# Fitting a nanobody to a SpoVT-AbrB domain protein

A surface that mixes charged side chains with hydrocarbon poses an awkward chemical problem. A binder gains by covering the nonpolar parts, but any polar group it buries along the way gives up water and needs a new partner. The target here, a SpoVT-AbrB domain-containing protein from Cytophagales, offered such a surface, made of short strands and proline-containing loops.

Target sequence (possibly a single domain of the protein): MSTSTTAPTLSVSATRRVLLSKELCRVLGLKAGHRIDLIPPPRRGGVWHLDIRPRVGKPLTHTPATRPMFFCAHHISRDVLHDGVQVRKRIKLVLADEVAATAGLYRLLEQ

Starting nanobody (VHH) sequence: QVQLQESGGGLVQPGGSLRLSCAASGDVSDLLVLGWYRQSPGKQRELVATINRVGSKNHVYSVKGRFTISRENAKNAWYLQMNSLKPEDTGVYYCHAIFADPSDSWGQGTQVTVSS

This is the structural model for those sequences.
Amino acid sequence: MSTSTTAPTLSVSATRRVLLSKELCRVLGLKAGHRIDLIPPPRRGGVWHLDIRPRVGKPLTHTPATRPMFFCAHHISRDVLHDGVQVRKRIKLVLADEVAATAGLYRLLEQ
Amino acid sequence: QVQLQESGGGLVQPGGSLRLSCAASGDVSDLLVLGWYRQSPGKQRELVATINRVGSKNHVYSVKGRFTISRENAKNAWYLQMNSLKPEDTGVYYCHAIFADPSDSWGQGTQVTVSS
Repeated sequence: MSTSTTAPTLSVSATRRVLLSKELCRVLGLKAGHRIDLIPPPRRGGVWHLDIRPRVGKPLTHTPATRPMFFCAHHISRDVLHDGVQVRKRIKLVLADEVAATAGLYRLLEQ
Repeated sequence: QVQLQESGGGLVQPGGSLRLSCAASGDVSDLLVLGWYRQSPGKQRELVATINRVGSKNHVYSVKGRFTISRENAKNAWYLQMNSLKPEDTGVYYCHAIFADPSDSWGQGTQVTVSS
């Protein structure tokens, strides 16, 4: 009874490198050069958002087809990455619902 | 309920500068992203620049290096500094705020005309 873990996710490292899973890119139609913005919560434990509306944000880096696309989100503060003891090594976020007011803006849930 | 009011538009010669202001009334603590848009005659409204709730700024290529979005948190206001204006920048400029409680607000617009 094993299942494939193909959820549409992204991860944020302590150095603010954001890696997008291939399933996330497939579900949202993201390609190299597509501009996106990752919006952290104002404090730990809040809701993250992903903005994929065209023409703004950081461009996804061109990568070989076998490697995940990424960008660097230097705007994310250490407070958001911190767990109260240390900066977390990696935060994994799963794609949730689209914000009803604006197409292309999605909630992300911490795993 | 947040309401937005733009100001600072006007007539300016090519190469000139204008500073647009967007003032918010109400509680902006749930803000996700602020944007400036513009609409030229006969065209669809287009994004110009954004600033998200943590201050990360993005500008579309056509205005990069000439326009700068900013926010003054203490005054519930944000700005678009427009330098080296070109006739192509002519249009109605709107500010737009998106909130996490899935609401958004548009201002009513301010006219910018760049003409000799």

All structures and binding effects described here came from computation, not from experiment. Residues are numbered sequentially along each chain, not by an antibody numbering scheme.

In the starting model, the binder's CDR2 loop lay against the target's Asp37, Ile39, Pro40, Pro42, Val56 and His75, while CDR1 reached His49 and CDR3 reached Thr102. Each step made one or two swaps in the binder and was compared with the parent sequence, meaning the best design up to that point.

## Step 1. Threonine 50 to isoleucine and alanine 100 to aspartate

Thr50 in CDR2 rested on the target's Val56, and Ala100 in CDR3 grazed the target's His49 and Arg107. Checked in silico, the pair looked like a large downgrade. No reliable bound structure emerged. Losing a hydroxyl or adding a poorly placed charge could each have been costly, but the two effects could not be separated.

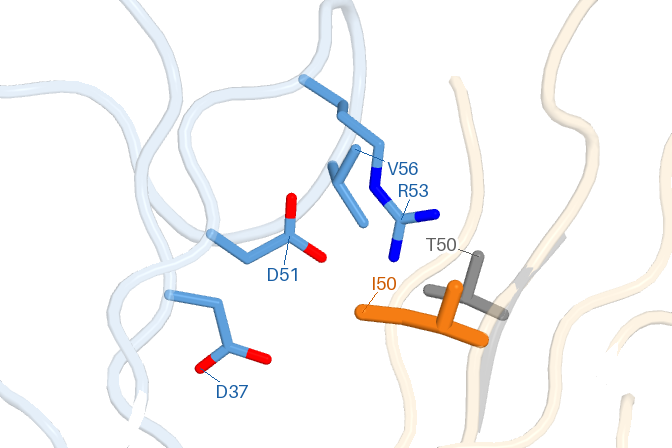
Threonine 50 to isoleucine near target Asp37, Asp51, Arg53 and Val56, with the old side chain gray, the new one orange and target residues blue. In every panel, a dashed line is a polar contact in that particular model; a bond that most other predictions lack is treated as absent in the text.

## Step 2. Proline 102 to tyrosine

Pro102 in CDR3 made only glancing contact with the target's Val99 and Ala100. Compared with the parent sequence, tyrosine produced much looser predicted binding. The variant could not be placed on the target with confidence, perhaps because a bulky aromatic ring did not fit there.

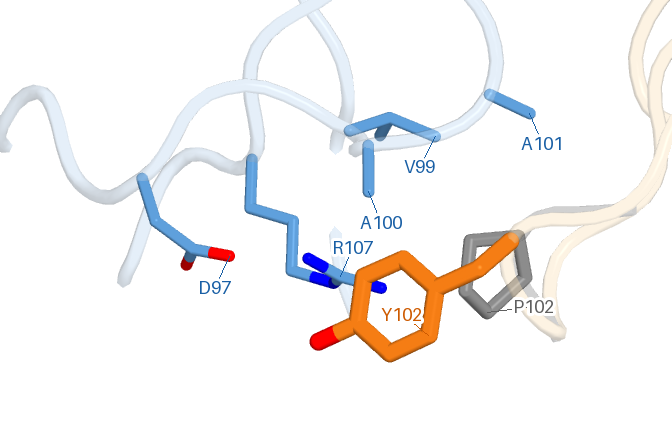
Proline 102 to tyrosine, overlaid on the parent's pose, near target Val99, Ala100 and Arg107.

## Step 3. Asparagine 58 to tryptophan and proline 102 to leucine

Asn58 in CDR2 lay against the target's Val56 and Gly57, while Pro102 brushed the target's Val99 and Ala100. The computed result pointed to a probable loss in affinity. The binding orientation became uncertain, so there was no sign that either larger, more hydrophobic side chain had found a place to pack.

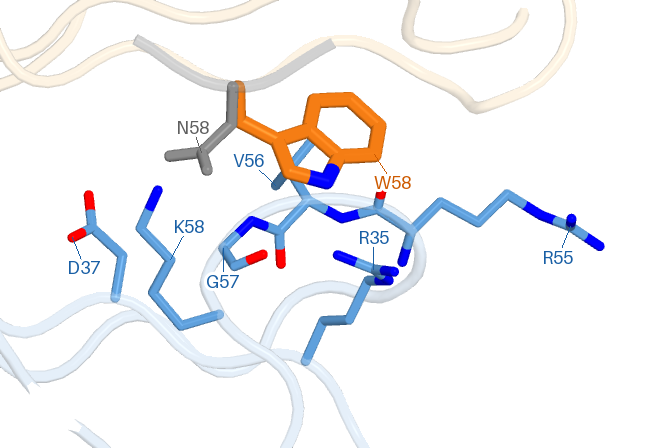
Asparagine 58 to tryptophan, overlaid on the parent's pose, near target Arg55, Val56 and Gly57.

## Step 4. Serine 56 to glutamine and isoleucine 98 to lysine

Ser56 in CDR2 touched the target's His75, and Ile98 in CDR3 sat on the target's Thr102. In the model, these swaps looked like a downgrade, and they yielded no dependable complex. Glutamine may have been too long, or lysine may have put a charge where hydrocarbon was preferred.

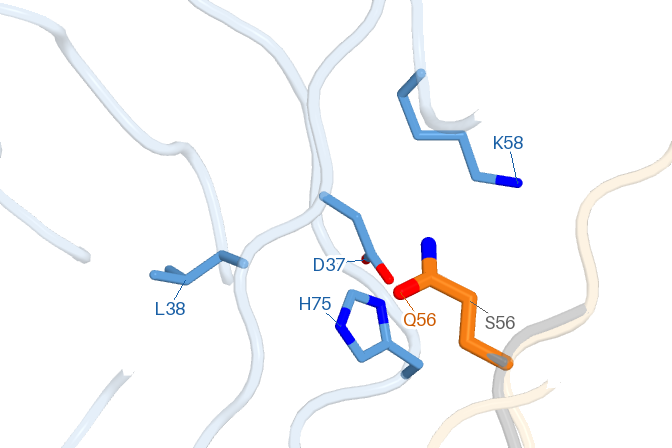
Serine 56 to glutamine, overlaid on the parent's pose, near target Asp37, Leu38 and His75.

## Step 5. Asparagine 52 to leucine

Asn52 in CDR2 hydrogen-bonded to the target's Asp37 and leaned on its Ile39. Leucine gave far looser predicted binding than the parent sequence, with no well-defined pose. The two residues are similar in size, but leucine cannot donate a side-chain hydrogen bond, so it probably left the target's carboxylate without a partner.

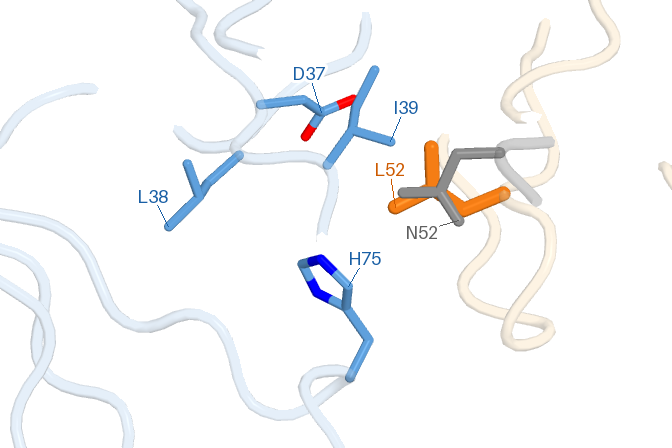
Asparagine 52 to leucine beside target Asp37, Leu38, Ile39 and His75.

## Step 6. Valine 28 to isoleucine and arginine 53 to asparagine

Val28 in CDR1 had no lasting contact with the target. The binder's Arg53, in CDR2, hydrogen-bonded to the backbone of target Pro40 and lay across target Pro42. The calculation indicated a large gain in affinity, and both swaps were carried into the new parent sequence.

Ile28 also stayed clear of the target. Asn53 kept the hydrogen bond but no longer covered target Pro42. The binder's Leu32 now packed against that proline and target Ile39, and the binder's His59 formed a backbone-to-backbone hydrogen bond with target Val56. The shorter side chain may have let the surfaces settle together, although neither swap was tested alone.

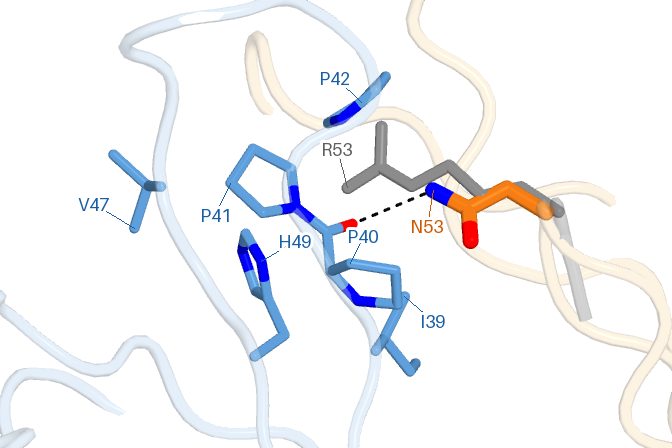
Arginine 53 to asparagine beside target Ile39, Pro40, Pro41 and Pro42.

## Step 7. Serine 29 to alanine and leucine 31 to glycine

In CDR1, Ser29 hydrogen-bonded to the target's Arg43, and Leu31 just reached its Pro42. Evaluated in silico, the pair looked like a severe downgrade. The model found no trustworthy arrangement of the two proteins. Alanine removed the bonding hydroxyl and glycine may have loosened the loop, but their separate costs were unknown.

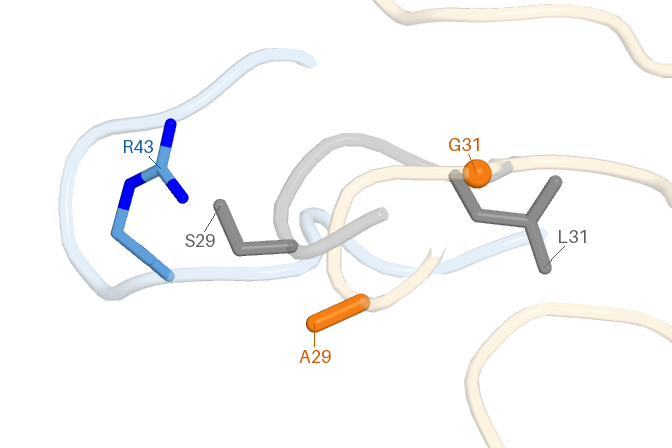
Serine 29 to alanine and leucine 31 to glycine, shown with target Arg43.

## Step 8. Leucine 32 to phenylalanine and serine 56 to threonine

Leu32 in CDR1 nestled among the target's Ile39, Pro42 and His49. Ser56 touched target His75 and, in this parent, hydrogen-bonded to target Asp37. Together the swaps produced much looser predicted binding, and the pose became unreliable. Each kept the general chemistry while adding bulk, which suggested that at least one site had little spare room.

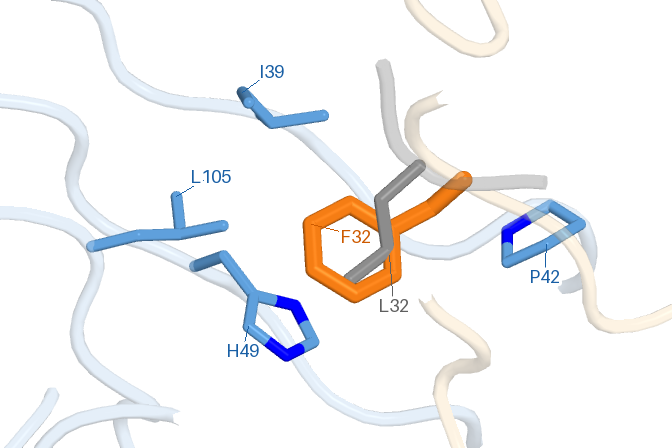
Leucine 32 to phenylalanine among target Ile39, Pro42, His49 and Leu105.

## Step 9. Asparagine 52 to histidine and histidine 59 to leucine

Asn52 engaged the target's Asp37 and Ile39, while His59, also in CDR2, paired its backbone with that of target Val56. The likely result was a large loss in computed affinity, and no convincing complex was obtained. Leucine could in principle make the same backbone bond, which cast some suspicion on the rigid ring at 52, though the paired swaps left this unproven.

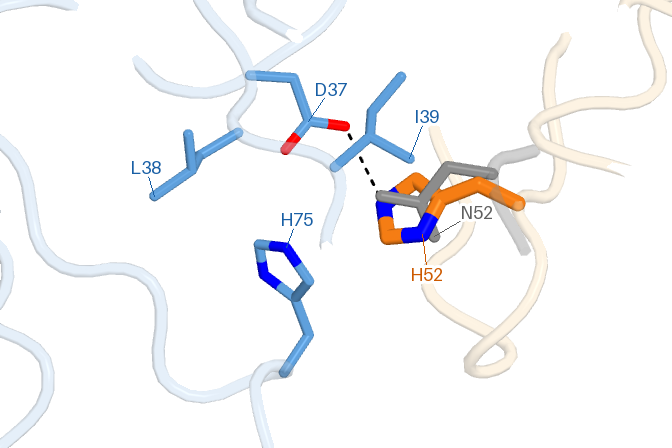
Asparagine 52 to histidine beside target Asp37, Ile39 and His75.

## Step 10. Proline 102 to glutamate

Pro102 only skimmed the target's Val99. Checked computationally, glutamate looked like an upgrade, and it was kept in the parent sequence.

Glu102 formed a salt bridge with target Arg107, hydrogen-bonded to target His49, and packed against that arginine and target Val99. Elsewhere, the binder's Val33 met target Ile39, and its Asn52 gained a hydrogen bond to the backbone of target Leu38. Glutamate probably suited the site because its methylene groups could lie on the valine while its carboxylate reached the arginine, a charge pairing that tyrosine and leucine could not offer.

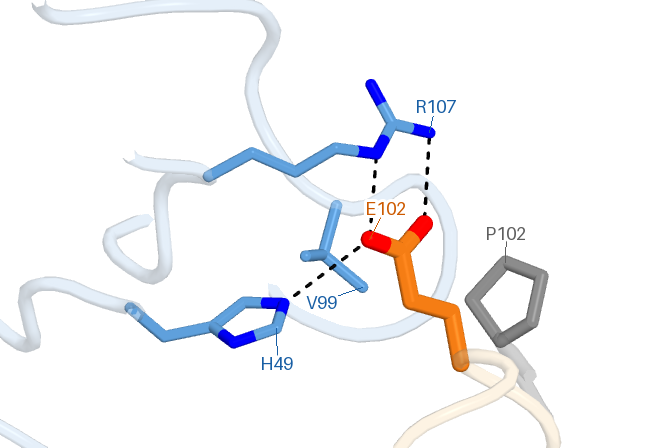
Proline 102 to glutamate beside target His49, Val99 and Arg107.

## Step 11. Isoleucine 98 to tyrosine

Ile98 packed against the target's Thr102 and Leu105. Relative to the parent sequence, tyrosine produced far looser predicted binding.

Tyr98 hydrogen-bonded to target His49 and touched that residue, Val99 and Leu105. However, the binder's Leu32 and Val33 lost hold of target Ile39, and Asn52 lost its bond to the target's Leu38 backbone. The ring seemed to act as a wedge, gaining local contacts at the expense of the wider fit.

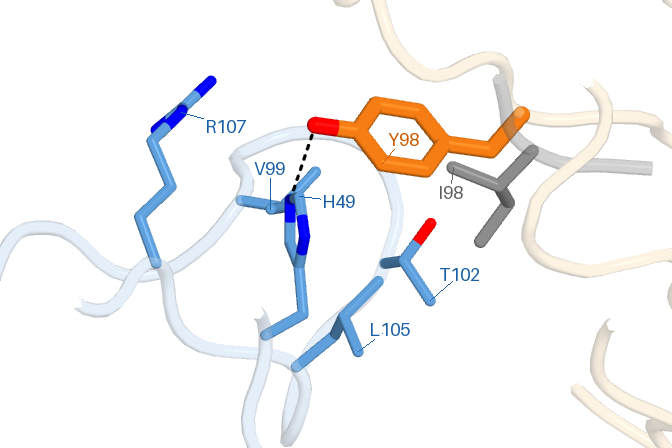
Isoleucine 98 to tyrosine among target His49, Val99, Thr102 and Leu105.

## Step 12. Leucine 31 to valine and leucine 32 to tyrosine

Leu31 lay at the edge of target Pro42, and Leu32 packed against target Ile39, Pro42 and His49. The prediction was a steep loss in affinity, with no settled binding mode. As in step 8, an aromatic ring at 32 may have crowded its neighbors, but again a second swap could have contributed.

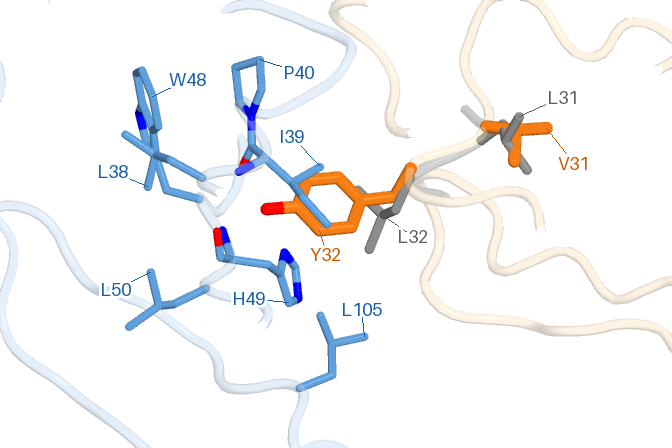
Leucine 32 to tyrosine and leucine 31 to valine, overlaid on the parent's pose, near target Ile39, Pro40 and His49.

## Step 13. Asparagine 53 to glutamine

Asn53 hydrogen-bonded to the backbone of target Pro40. In silico, lengthening it by one methylene group looked like a downgrade.

Gln53 bonded to the backbone at target Pro40 and Pro41 and packed on Pro42, but the binder's Asn52 lost its bond to target Leu38. Like the original arginine, the longer side chain may have held CDR2 slightly out of position.

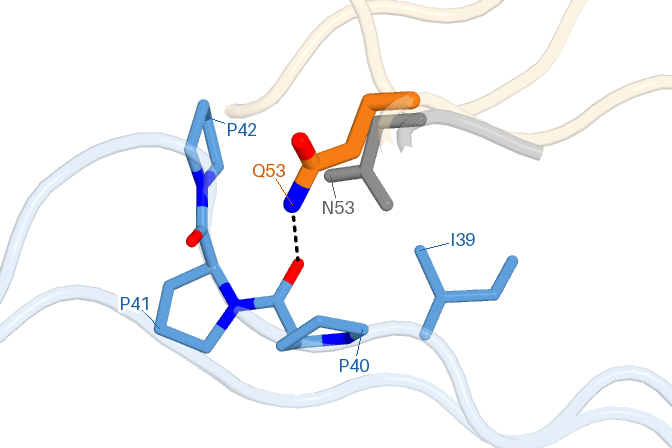
Asparagine 53 to glutamine beside target Pro40, Pro41 and Pro42.

## Step 14. Asparagine 52 to arginine

Asn52 hydrogen-bonded to target Asp37 and the Leu38 backbone while resting on Ile39. Arginine produced predicted binding about equivalent to that of the parent sequence, which was retained.

Arg52 formed a salt bridge with target Asp37 and packed on Ile39 and His75. The binder's Leu47 backbone gained a bond to target Arg55, and its Thr50 packed on target Val56. In exchange, Asn53 lost its bond to target Pro40, Val54 left target His75, and Ser56 released target Asp37. Arginine apparently satisfied the carboxylate, as leucine could not, but the gains and losses seemed to cancel.

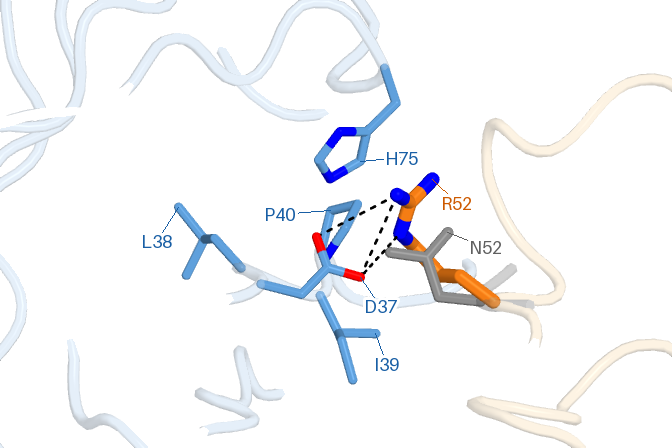
Asparagine 52 to arginine beside target Asp37, Ile39 and His75.

## Step 15. Serine 29 to isoleucine and histidine 96 to serine

Ser29 hydrogen-bonded to target Arg43, and His96 in CDR3 made slight contact with target Thr102. The model suggested no real difference in affinity, and the parent sequence stood.

Ile29 only brushed target Pro42 and Arg43, and Ser96 had no persistent contact. The hydrogen bond from position 29 thus seemed dispensable, hinting that the glycine at 31 mattered more in step 7.

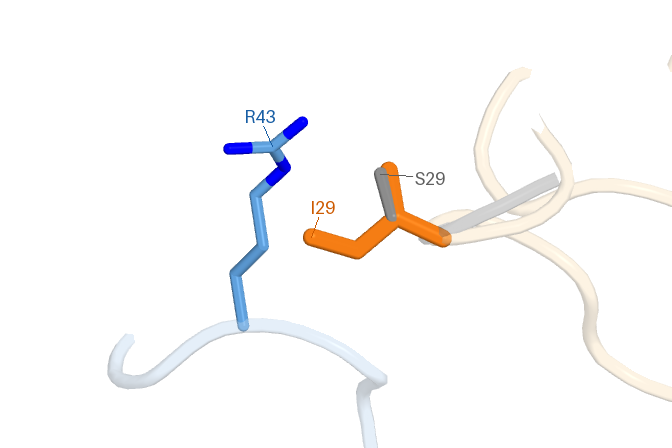
Serine 29 to isoleucine near target Arg43.

## Step 16. Asparagine 52 to serine and asparagine 53 to valine

These neighbors supplied hydrogen bonds to target Asp37 and to the backbone of target Leu38 and Pro40. Modelled together, the swaps looked like a downgrade.

Ser52 kept only the packing on target Ile39, and Val53 scarcely reached target Ile39 and Pro40. Serine was probably too short to make the bonds, and valine had no polar group to offer.

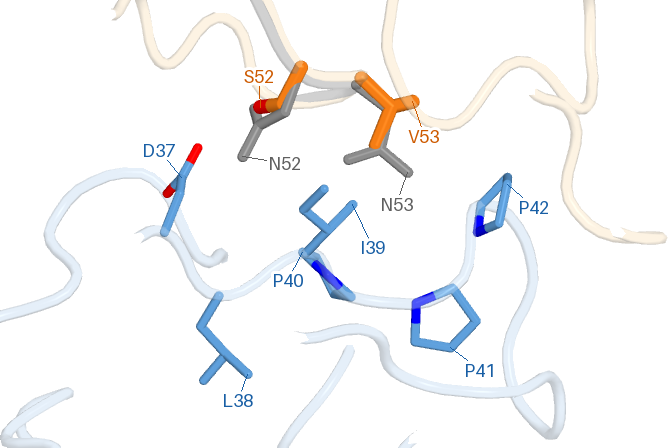
Asparagine 52 to serine and asparagine 53 to valine along target Asp37, Leu38, Ile39 and Pro40.

## Step 17. Serine 56 to arginine and glutamate 102 to aspartate

Ser56 bonded to target Asp37 and touched target His75, while Glu102 engaged target His49, Val99 and Arg107. Against the parent sequence, the pair gave looser predicted binding.

Arg56 lay against target Asp37 and His75 without forming a salt bridge or hydrogen bond. Asp102 kept the salt bridge and the valine contact but no longer bonded to target His49 or packed on target Arg107. Asn52 also lost its bond to target Leu38. Suitable charges were apparently not enough without suitable lengths, though the blame could not be divided.

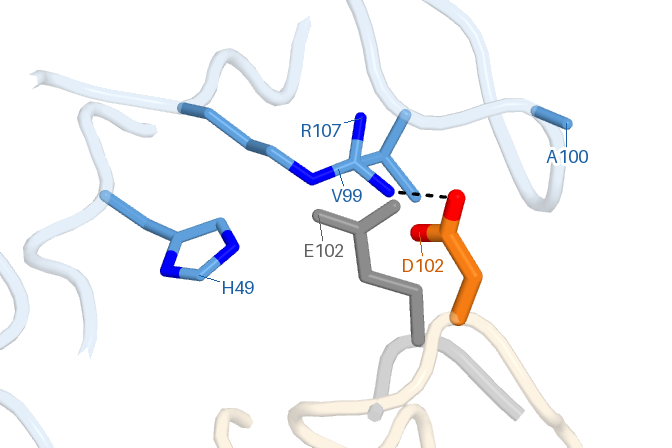
Glutamate 102 to aspartate beside target His49, Val99 and Arg107.

## Step 18. Leucine 32 to glutamate

Leu32 occupied the patch formed by target Ile39, Pro42 and His49. The computed outcome was a probable large loss in affinity, and the variant had no credible docked position. Burying a carboxylate against isoleucine and proline would strip away its water with little compensation, which likely explained the result.

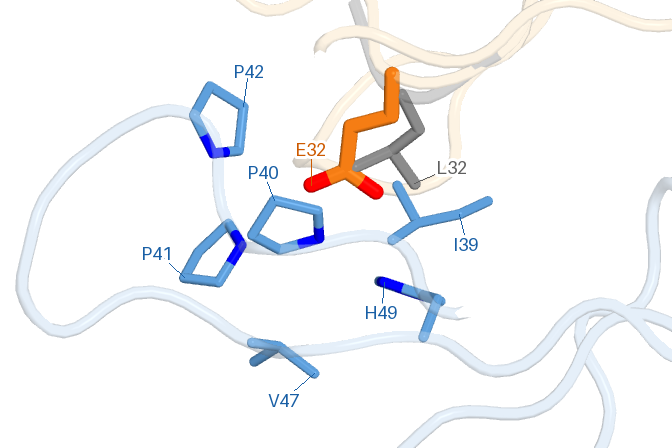
Leucine 32 to glutamate, overlaid on the parent's pose, near target Ile39, Pro42 and His49.

## Step 19. Aspartate 30 to glutamate and leucine 32 to phenylalanine

Asp30 in CDR1 formed a salt bridge with target Arg43, and Leu32 packed on target Ile39, Pro42 and His49. Tested in silico, the pair looked like a major downgrade, leaving the pose unresolved. The charge at 30 was preserved, and every variant with a ring at 32 had fared badly, so crowding there was a plausible cause, though never isolated.

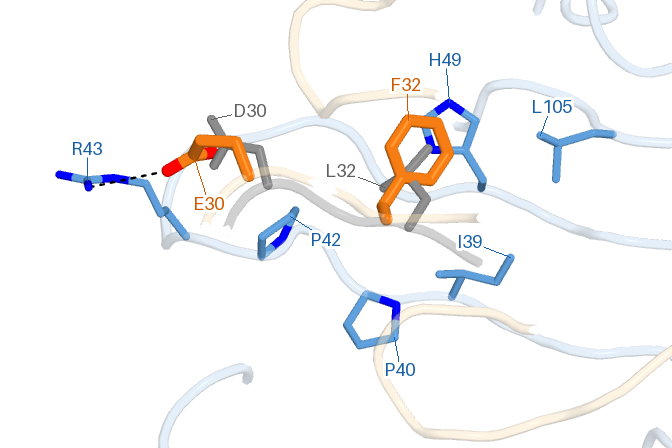
Leucine 32 to phenylalanine and aspartate 30 to glutamate near target Ile39, Pro42, Arg43 and His49.

## The resulting design

The best design overall came from step 10 and carried valine 28 to isoleucine, arginine 53 to asparagine and proline 102 to glutamate. It was predicted to bind far better than the starting nanobody, and its interface was modelled with confidence.

Final sequence: QVQLQESGGGLVQPGGSLRLSCAASGDISDLLVLGWYRQSPGKQRELVATINNVGSKNHVYSVKGRFTISRENAKNAWYLQMNSLKPEDTGVYYCHAIFADESDSWGQGTQVTVSS

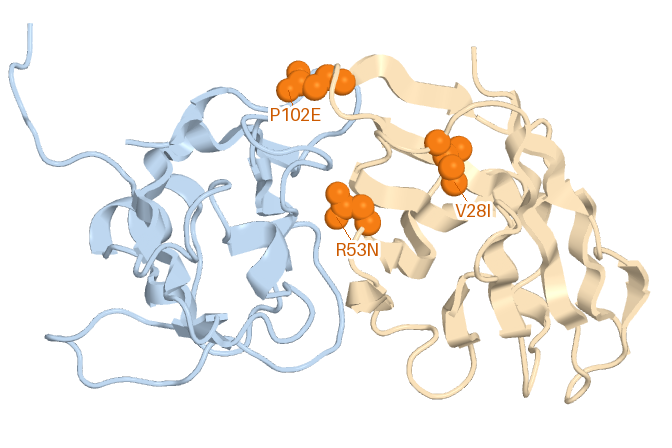
The whole final complex, with the target pale blue, the binder pale orange and the side chains that differ from the start as orange spheres.

## What this target wants from a binder

The predictions favored medium-sized aliphatic side chains on the nonpolar patches: the binder's Leu32 against target Ile39, Pro42 and His49, and its Ile98 against target Thr102 and Leu105. Variants with a ring or a charge at either position all fared worse.

Along the target's stretch from Asp37 to Pro40, they favored compact hydrogen-bonding residues, namely the binder's Asn52, Asn53 and Ser56. Arginine was tolerated at 52 without a net gain, whereas leucine at 52 and glutamine at 53 were changes to avoid.

At binder position 102 they favored glutamate, long enough to reach both target Arg107 and His49, and disfavored tyrosine. The model also paired the binder's Asp30 with target Arg43, and the binder's His59 backbone with target Val56, though neither position was changed alone. Throughout, the predictions argued against adding bulk merely to make more contacts, since a larger side chain often disturbed the fit elsewhere.